Reshaping a minibinder against chemosensory protein A 29a

The target is chemosensory protein A 29a from the melanogaster group of fruit flies.

Target sequence: MWHCELKVFLILWTVSQVYIPCWGKKFISRFESINGIEGEKETLFTCSVRLVGRERMLNGSIMHQVDLDDSFDVWMDILHFKNGEWAQGNIKVRTKPCDWFTNYFGKYFLPLVKDSNLPPIQEMCVFPKGEYYLRITKIEPQNWPPILYRGLNQFNINYVRDGKSTGGIQFVIDLEDSTL

Starting binder: DYDFDPKDVDMNILILYQEAMKLGDKKAAKRIEKYIKNGEQKELLAVIAEQDYDIDATIAYLSSQ

Backbone model:
Amino acid sequence: MWHCELKVFLILWTVSQVYIPCWGKKFISRFESINGIEGEKETLFTCSVRLVGRERMLNGSIMHQVDLDDSFDVWMDILHFKNGEWAQGNIKVRTKPCDWFTNYFGKYFLPLVKDSNLPPIQEMCVFPKGEYYLRITKIEPQNWPPILYRGLNQFNINYVRDGKSTGGIQFVIDLEDSTL
Amino acid sequence: DYDFDPKDVDMNILILYQEAMKLGDKKAAKRIEKYIKNGEQKELLAVIAEQDYDIDATIAYLSSQ
């Protein structure tokens, strides 16, 4: 009997070099807020998504006044809440829209979307102007990096042109370990 | 500015590196850079997992090596 348990343990250890499993490391996550960010000189990208109901479902739309193309940069900043204030400069991603949508949004947020008219991920490299409806009913962040701080995390996503924000989305998520 | 392309780096490692840089832990930061440049991201992810994905513990471990 002990040989079977030992062999299973050794197999799991060996496989961890190839498939680093998040075994028993699931998040419970909950949206606390979502707001549009106003642009500095003009606002080209707006967010009318709201928290709805007791389940804190995200529901609403985003508006792109122009194509979101390589003339913009995407600036994502993640701050965690510590000692009564938001810690600055924790996590920064600075990239182009194609990379942001295909390597970050598509990986971490698109799986949470239950209903939308978003273009296919392969067509987001030049994200067309238009109005996009989306709904997120549950957050089951299986792909989220487990090294993220627990507690309140503020995500600031700005679309930047000529060093100035032209709008974006700010949201706060409460992250907790799932022990059950 | 990074000595590597952040698009080629696992998000756990990028987060770890940025925190080491914020804390001014040059020893941990240089070790993380070495893992990335040597193509040893899987090995660093195993170190992170051994520290139970605790960012502060992982930085302290890397700084002590």

All structures and binding outcomes here are computational predictions, and none has been measured.

What is the expected affinity change for the E19Q variant? None to speak of. Glu19, on the binder's first helix, lies against the target's Tyr149 and hydrogen-bonds to it. Glutamine gives up the close fit but keeps the hydrogen bond, which suggests that a negative charge is not essential here. The starting design remains the baseline.

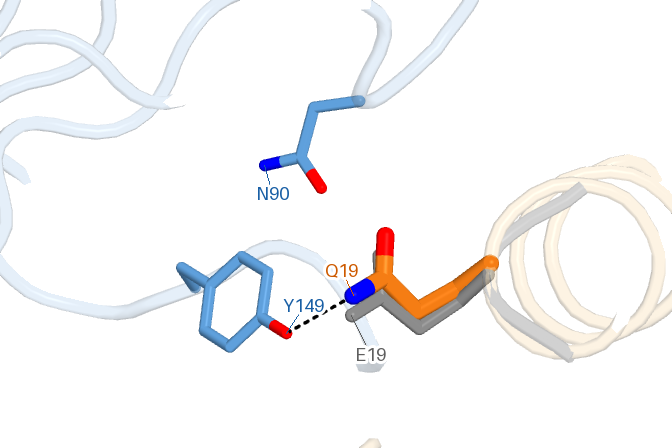
E19Q near the target's Asn90 and Tyr149, with the old side chain in gray, the new one in orange and target residues in blue. Here and below, any dashes link polar atoms that lie close in one sampled model; a bond that most other predictions lack is treated as absent in the text.

Is predicted binding gained or reduced with E19R? Reduced. Arginine at the same position loses its hold on the target's Tyr149 and brings a positive charge close to the target's Lys82. The missing hydrogen bond and the repulsion probably both contribute, and Glu19 stays.

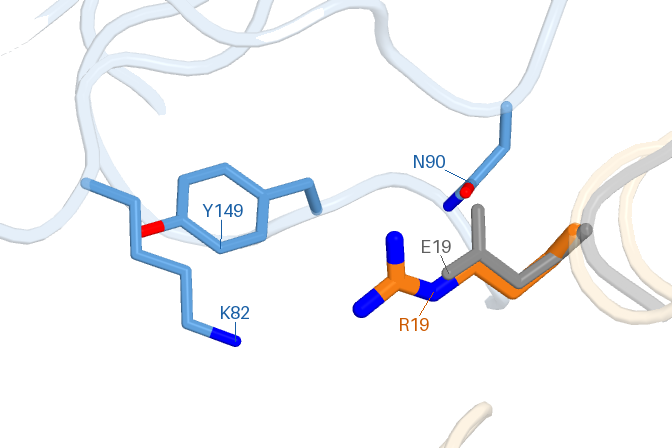
E19R with the target's Lys82, Asn90 and Tyr149.

Would you keep the Y53V variant or drop it? Drop it; modelled binding suffers. Tyr53, in a binder loop, rests against the target's Lys25 and Pro146. Valine keeps these contacts and adds the target's Trp23 and Ile147. Nearby, though, the binder's Asp52 loses its salt bridge to Lys25, and its Asn12 trades Pro146 for Trp23. The smaller side chain seems to rearrange this edge of the interface, and the new contacts do not make up for it.

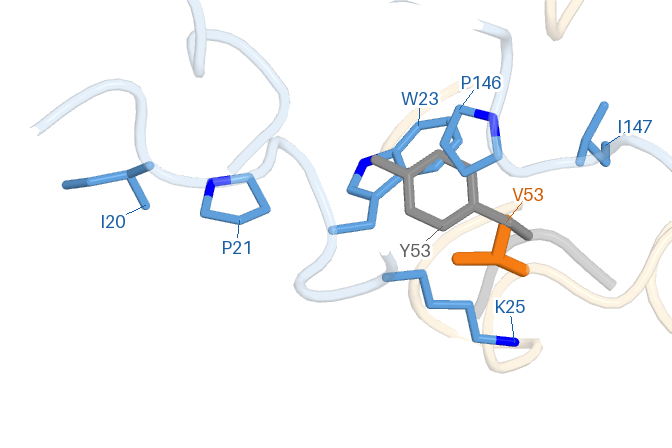
Y53V with the target's Trp23, Lys25, Pro146 and Ile147.

How does binding shift, if at all, with the I15L variant? The prediction shifts downward. The binder's Ile15, on the first helix, sits among the target's Ile91, Pro145, Ile147 and Leu148. Leucine touches the very same residues, so the contacts do not explain the loss. This hydrophobic patch may be sensitive to where a side chain branches. Isoleucine stays.

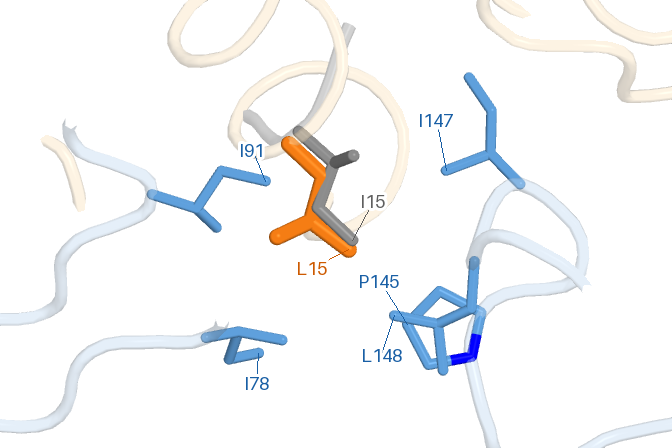
I15L with the target's Ile91, Pro145, Ile147 and Leu148.

Does Q18E give the target a stronger partner than the baseline? No, a weaker one is predicted. The binder's Gln18 leans on a target strand at Ile91 and hydrogen-bonds to the backbone of Lys92. Glutamate does neither and only grazes the target's Asn90, while the binder's Tyr53 slips off the target's Lys25. Glutamine's amide can donate a hydrogen bond and a carboxylate cannot, which may be why it is worth keeping.

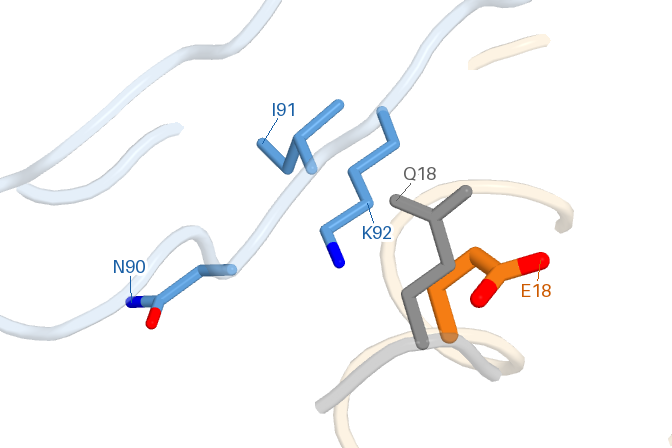
Q18E with the target's Asn90, Ile91 and Lys92.

Does binding go down after the K22N replacement? No, it is predicted to rise substantially. Lys22, on the binder's first helix, touches the target's Gly89 and hydrogen-bonds to the backbone of Gln88. Asparagine stays against Gly89 but bonds to the backbone of Asn90 instead, and the binder's Asp56 comes into contact with the target's Tyr149. A short amide plausibly fits this target loop better than a long, flexible lysine. This variant becomes the baseline.

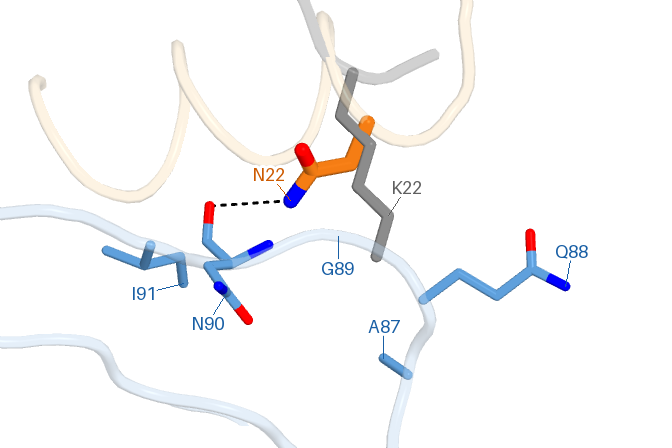
K22N with the target's Gln88, Gly89 and Asn90.

What affinity change is expected for the I15Y variant? A decrease. Tyrosine at binder position 15 still meets the target's Ile91, Ile147 and Leu148, but it leaves Pro145 and reaches Tyr149. Taken with the leucine result, this suggests that the patch favors isoleucine's particular shape over hydrophobic bulk in general. Ile15 is retained.

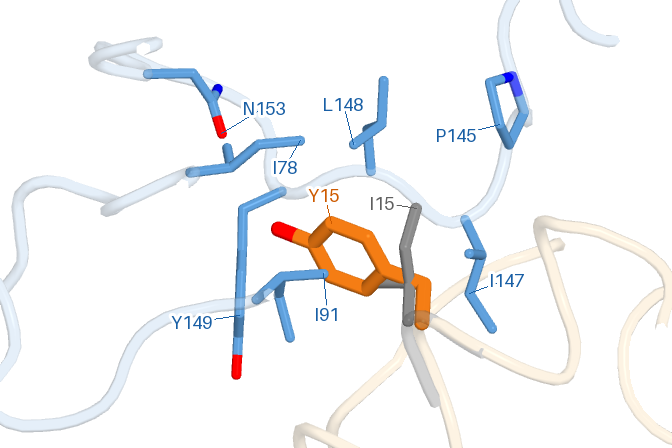
I15Y with the target's Ile91, Pro145, Ile147, Leu148 and Tyr149.

Is computed binding gained or reduced with Y53K? Reduced. Lysine in this binder loop keeps the contact with the target's Pro146 and finds Trp23, but no longer lies against the target's Lys25. Neither valine nor lysine offers a broad, flat ring, which may be what suits the proline and the hydrocarbon part of Lys25. The baseline keeps Tyr53.

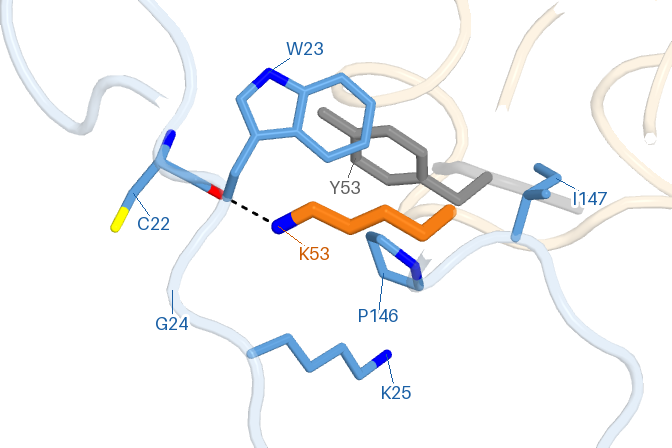
Y53K with the target's Trp23, Lys25 and Pro146.

Would you keep or drop the L14F variant? Keep it; predicted binding improves. Leu14, on the binder's first helix, has no consistent contact with the target, and phenylalanine just brushes the target's Lys92 and Val93. The larger ring may cover a little more of that strand, though such light contact hardly explains the gain. The baseline now carries both K22N and L14F.

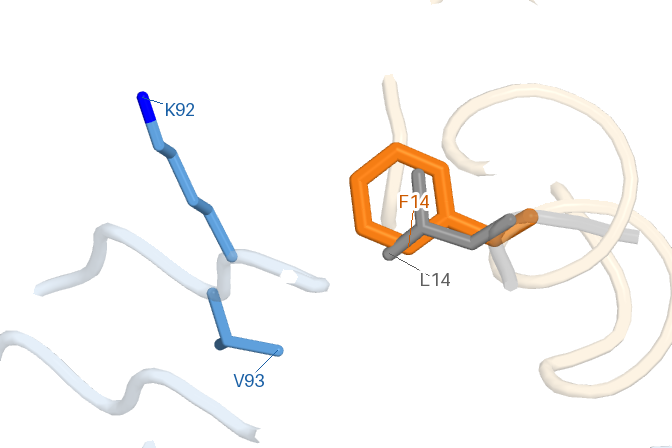
L14F with the target's Lys92 and Val93.

Which way, if any, does binding shift with N22S? Downward, in the model. The binder's Asn22 nestles against the target's Gly89 and bonds to the backbone of Asn90. Serine loses that bond and merely skims the target loop from Gln88 to Asn90. With lysine apparently too long and serine too short, asparagine seems to have the reach this loop needs, and it stays.

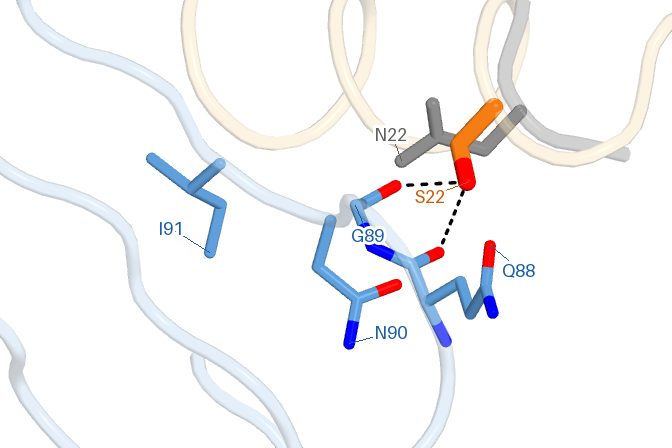
N22S with the target's Gln88, Gly89 and Asn90.

Is Q18R a stronger partner for the target than the baseline? No, it is predicted to be far weaker. Arginine gives up Gln18's fit against the target's Ile91 and Lys92, along with the backbone hydrogen bond, and puts a positive charge beside Lys92. The disturbance spreads: the binder's Lys7 leaves the target's Asp99, and its Asn22 loses both the Gly89 contact and the bond to Asn90. A new hydrogen bond from the binder's Glu19 to Asn90 evidently cannot compensate, so Gln18 stays.

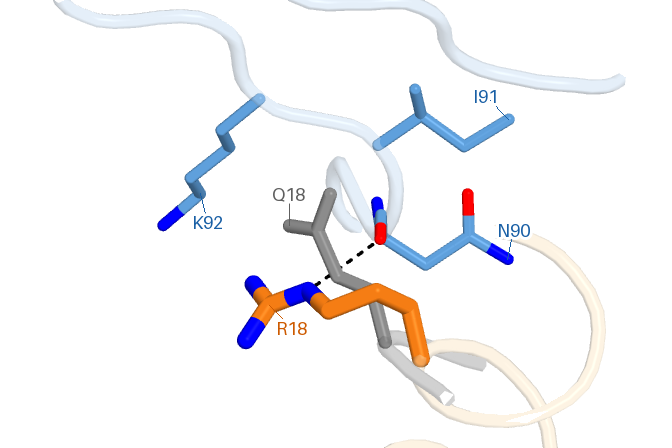
Q18R with the target's Asn90, Ile91 and Lys92.

Does modelled binding fall after the M11I replacement? No, it stays about level. Met11, on the binder's first helix, rests on the target's Pro145, and isoleucine does the same. Either hydrophobic side chain appears able to cover the proline ring. With nothing gained, the baseline keeps methionine.

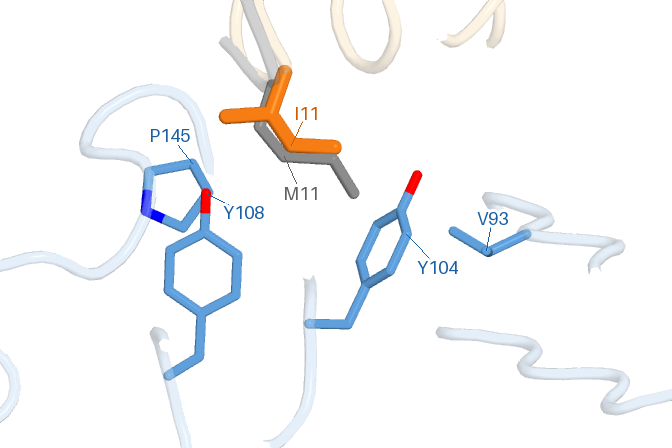
M11I with the target's Val93, Tyr104, Tyr108 and Pro145.

What is the expected effect of Q18M on affinity? A decrease. Methionine is similar in size to the binder's Gln18 and still lies along the target's Lys92, but it loses Ile91 and the hydrogen bond to the Lys92 backbone. Negative, positive and nonpolar replacements all forfeit these interactions, which points to the neutral amide as the useful feature. This variant is dropped.

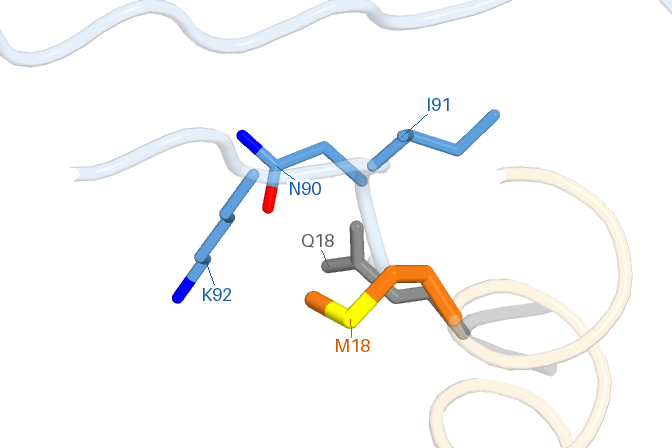
Q18M with the target's Asn90, Ile91 and Lys92.

Does E19V gain or lose binding? It loses a great deal, by prediction. Valine at binder position 19 still touches the target's Tyr149 but cannot hydrogen-bond to it. Added contacts from the binder's Leu16 to the target's Ile147, and from its Asn22 to Asn90, do not offset this. Glutamine keeps the bond and holds level, while arginine and valine lose it and fall, so the bond probably matters more than the packing. Glu19 remains.

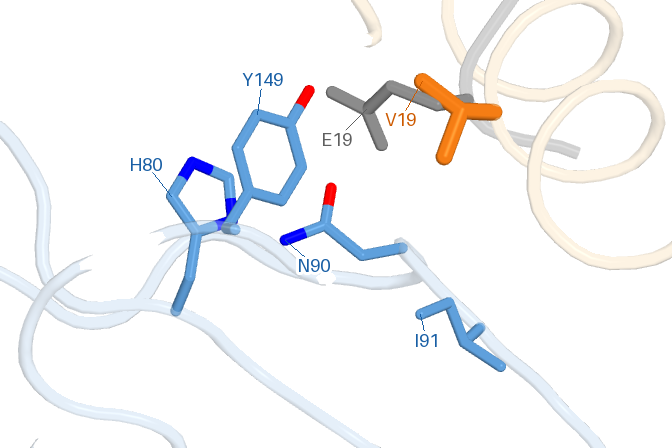
E19V with the target's His80, Asn90, Ile91 and Tyr149.

Would you keep the D56E variant or let it go? Either way; computed binding hardly moves. In the baseline, Asp56 on the binder's fourth helix touches and hydrogen-bonds to the target's Tyr149. The longer glutamate keeps the contact but swaps the bond for a salt bridge with the target's Lys82, while the binder's Ile48 lets go of the target's Ile147. The gains and losses seem to cancel, and aspartate stays.

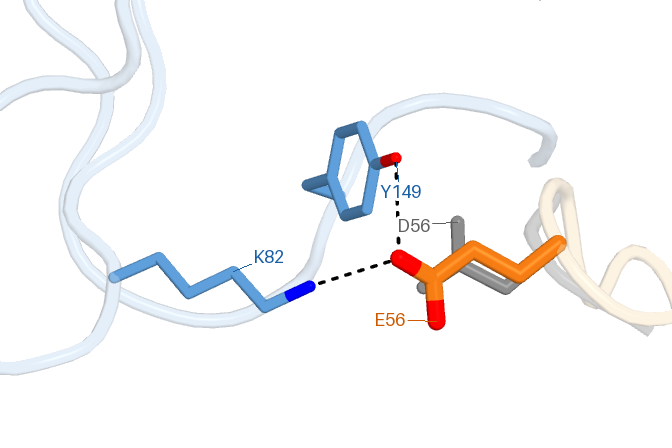
D56E with the target's Lys82 and Tyr149.

How does binding shift, if at all, with L45M? It shows no real shift in the prediction. Position 45 is on the binder's third helix, and neither leucine nor methionine makes lasting contact with the target. A conservative swap here presumably has little to act on, and the baseline is unchanged.

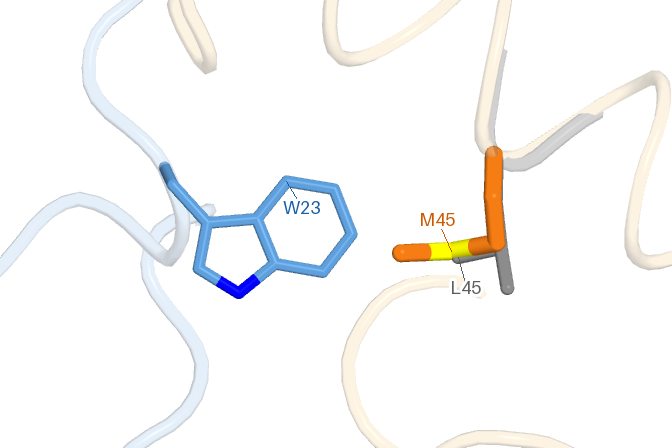
L45M with the target's Trp23.

Does I55D give the target a stronger partner than the baseline? No, a much weaker one is expected. Ile55, on the binder's fourth helix, spans the target's Ile147 and Tyr149, whereas aspartate reaches only Ile147. The binder's Glu19 also loses its contact and hydrogen bond with Tyr149, and its Asn12 comes away from the target's Pro146. A charge against this hydrophobic surface is probably costly, and it appears to unsettle the neighboring interactions too. The replacement is dropped.

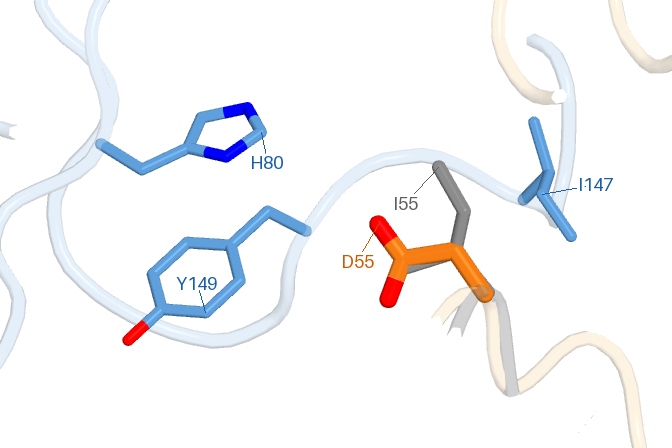
I55D with the target's His80, Ile147 and Tyr149.

The best design overall is the starting binder with K22N and L14F. It is predicted to bind far better than the start, and its interface is modelled with confidence.

Final binder: DYDFDPKDVDMNIFILYQEAMNLGDKKAAKRIEKYIKNGEQKELLAVIAEQDYDIDATIAYLSSQ

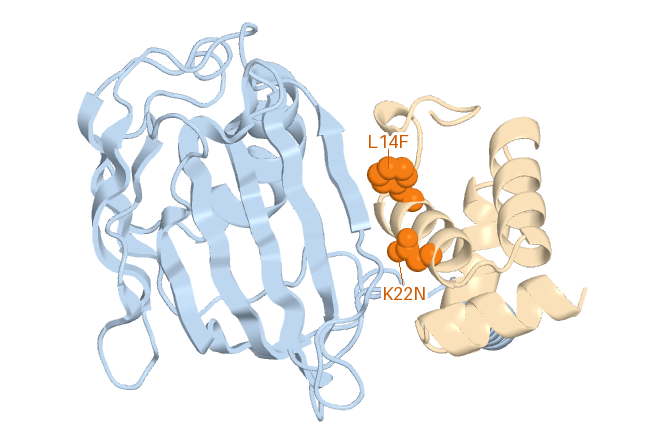
The final complex, with the target in pale blue, the binder in pale orange and the side chains that differ from the start as orange spheres.

For this target, the predictions favor a hydrophobic center covering Ile91 and the loop from Pro145 to Tyr149. On the binder, that means isoleucine at positions 15 and 55, supported by Ile48 and by methionine or isoleucine at 11. Tyrosine suits position 53, against the target's Lys25 and Pro146, and phenylalanine is preferred to leucine at 14.

Around that center, they favor polar side chains with the reach to make specific hydrogen bonds. The binder's Gln18 and Asn22 engage the target backbone at Lys92 and Asn90, and glutamate or glutamine at 19 bonds to the target's Tyr149. Either acidic residue serves at 56. The binder's Asn12 also bonds to the backbone of the target's Ile147, and its Asp52 pairs with the target's Lys25, though neither is tested by replacement.

The predictions argue against arginine at binder positions 18 and 19, near the target's Lys92 and Lys82, and against aspartate at 55. They also disfavor reshaping Ile15, replacing the ring at 53 with valine or lysine, and any side chain at 18, 19 or 22 that gives up its hydrogen bond.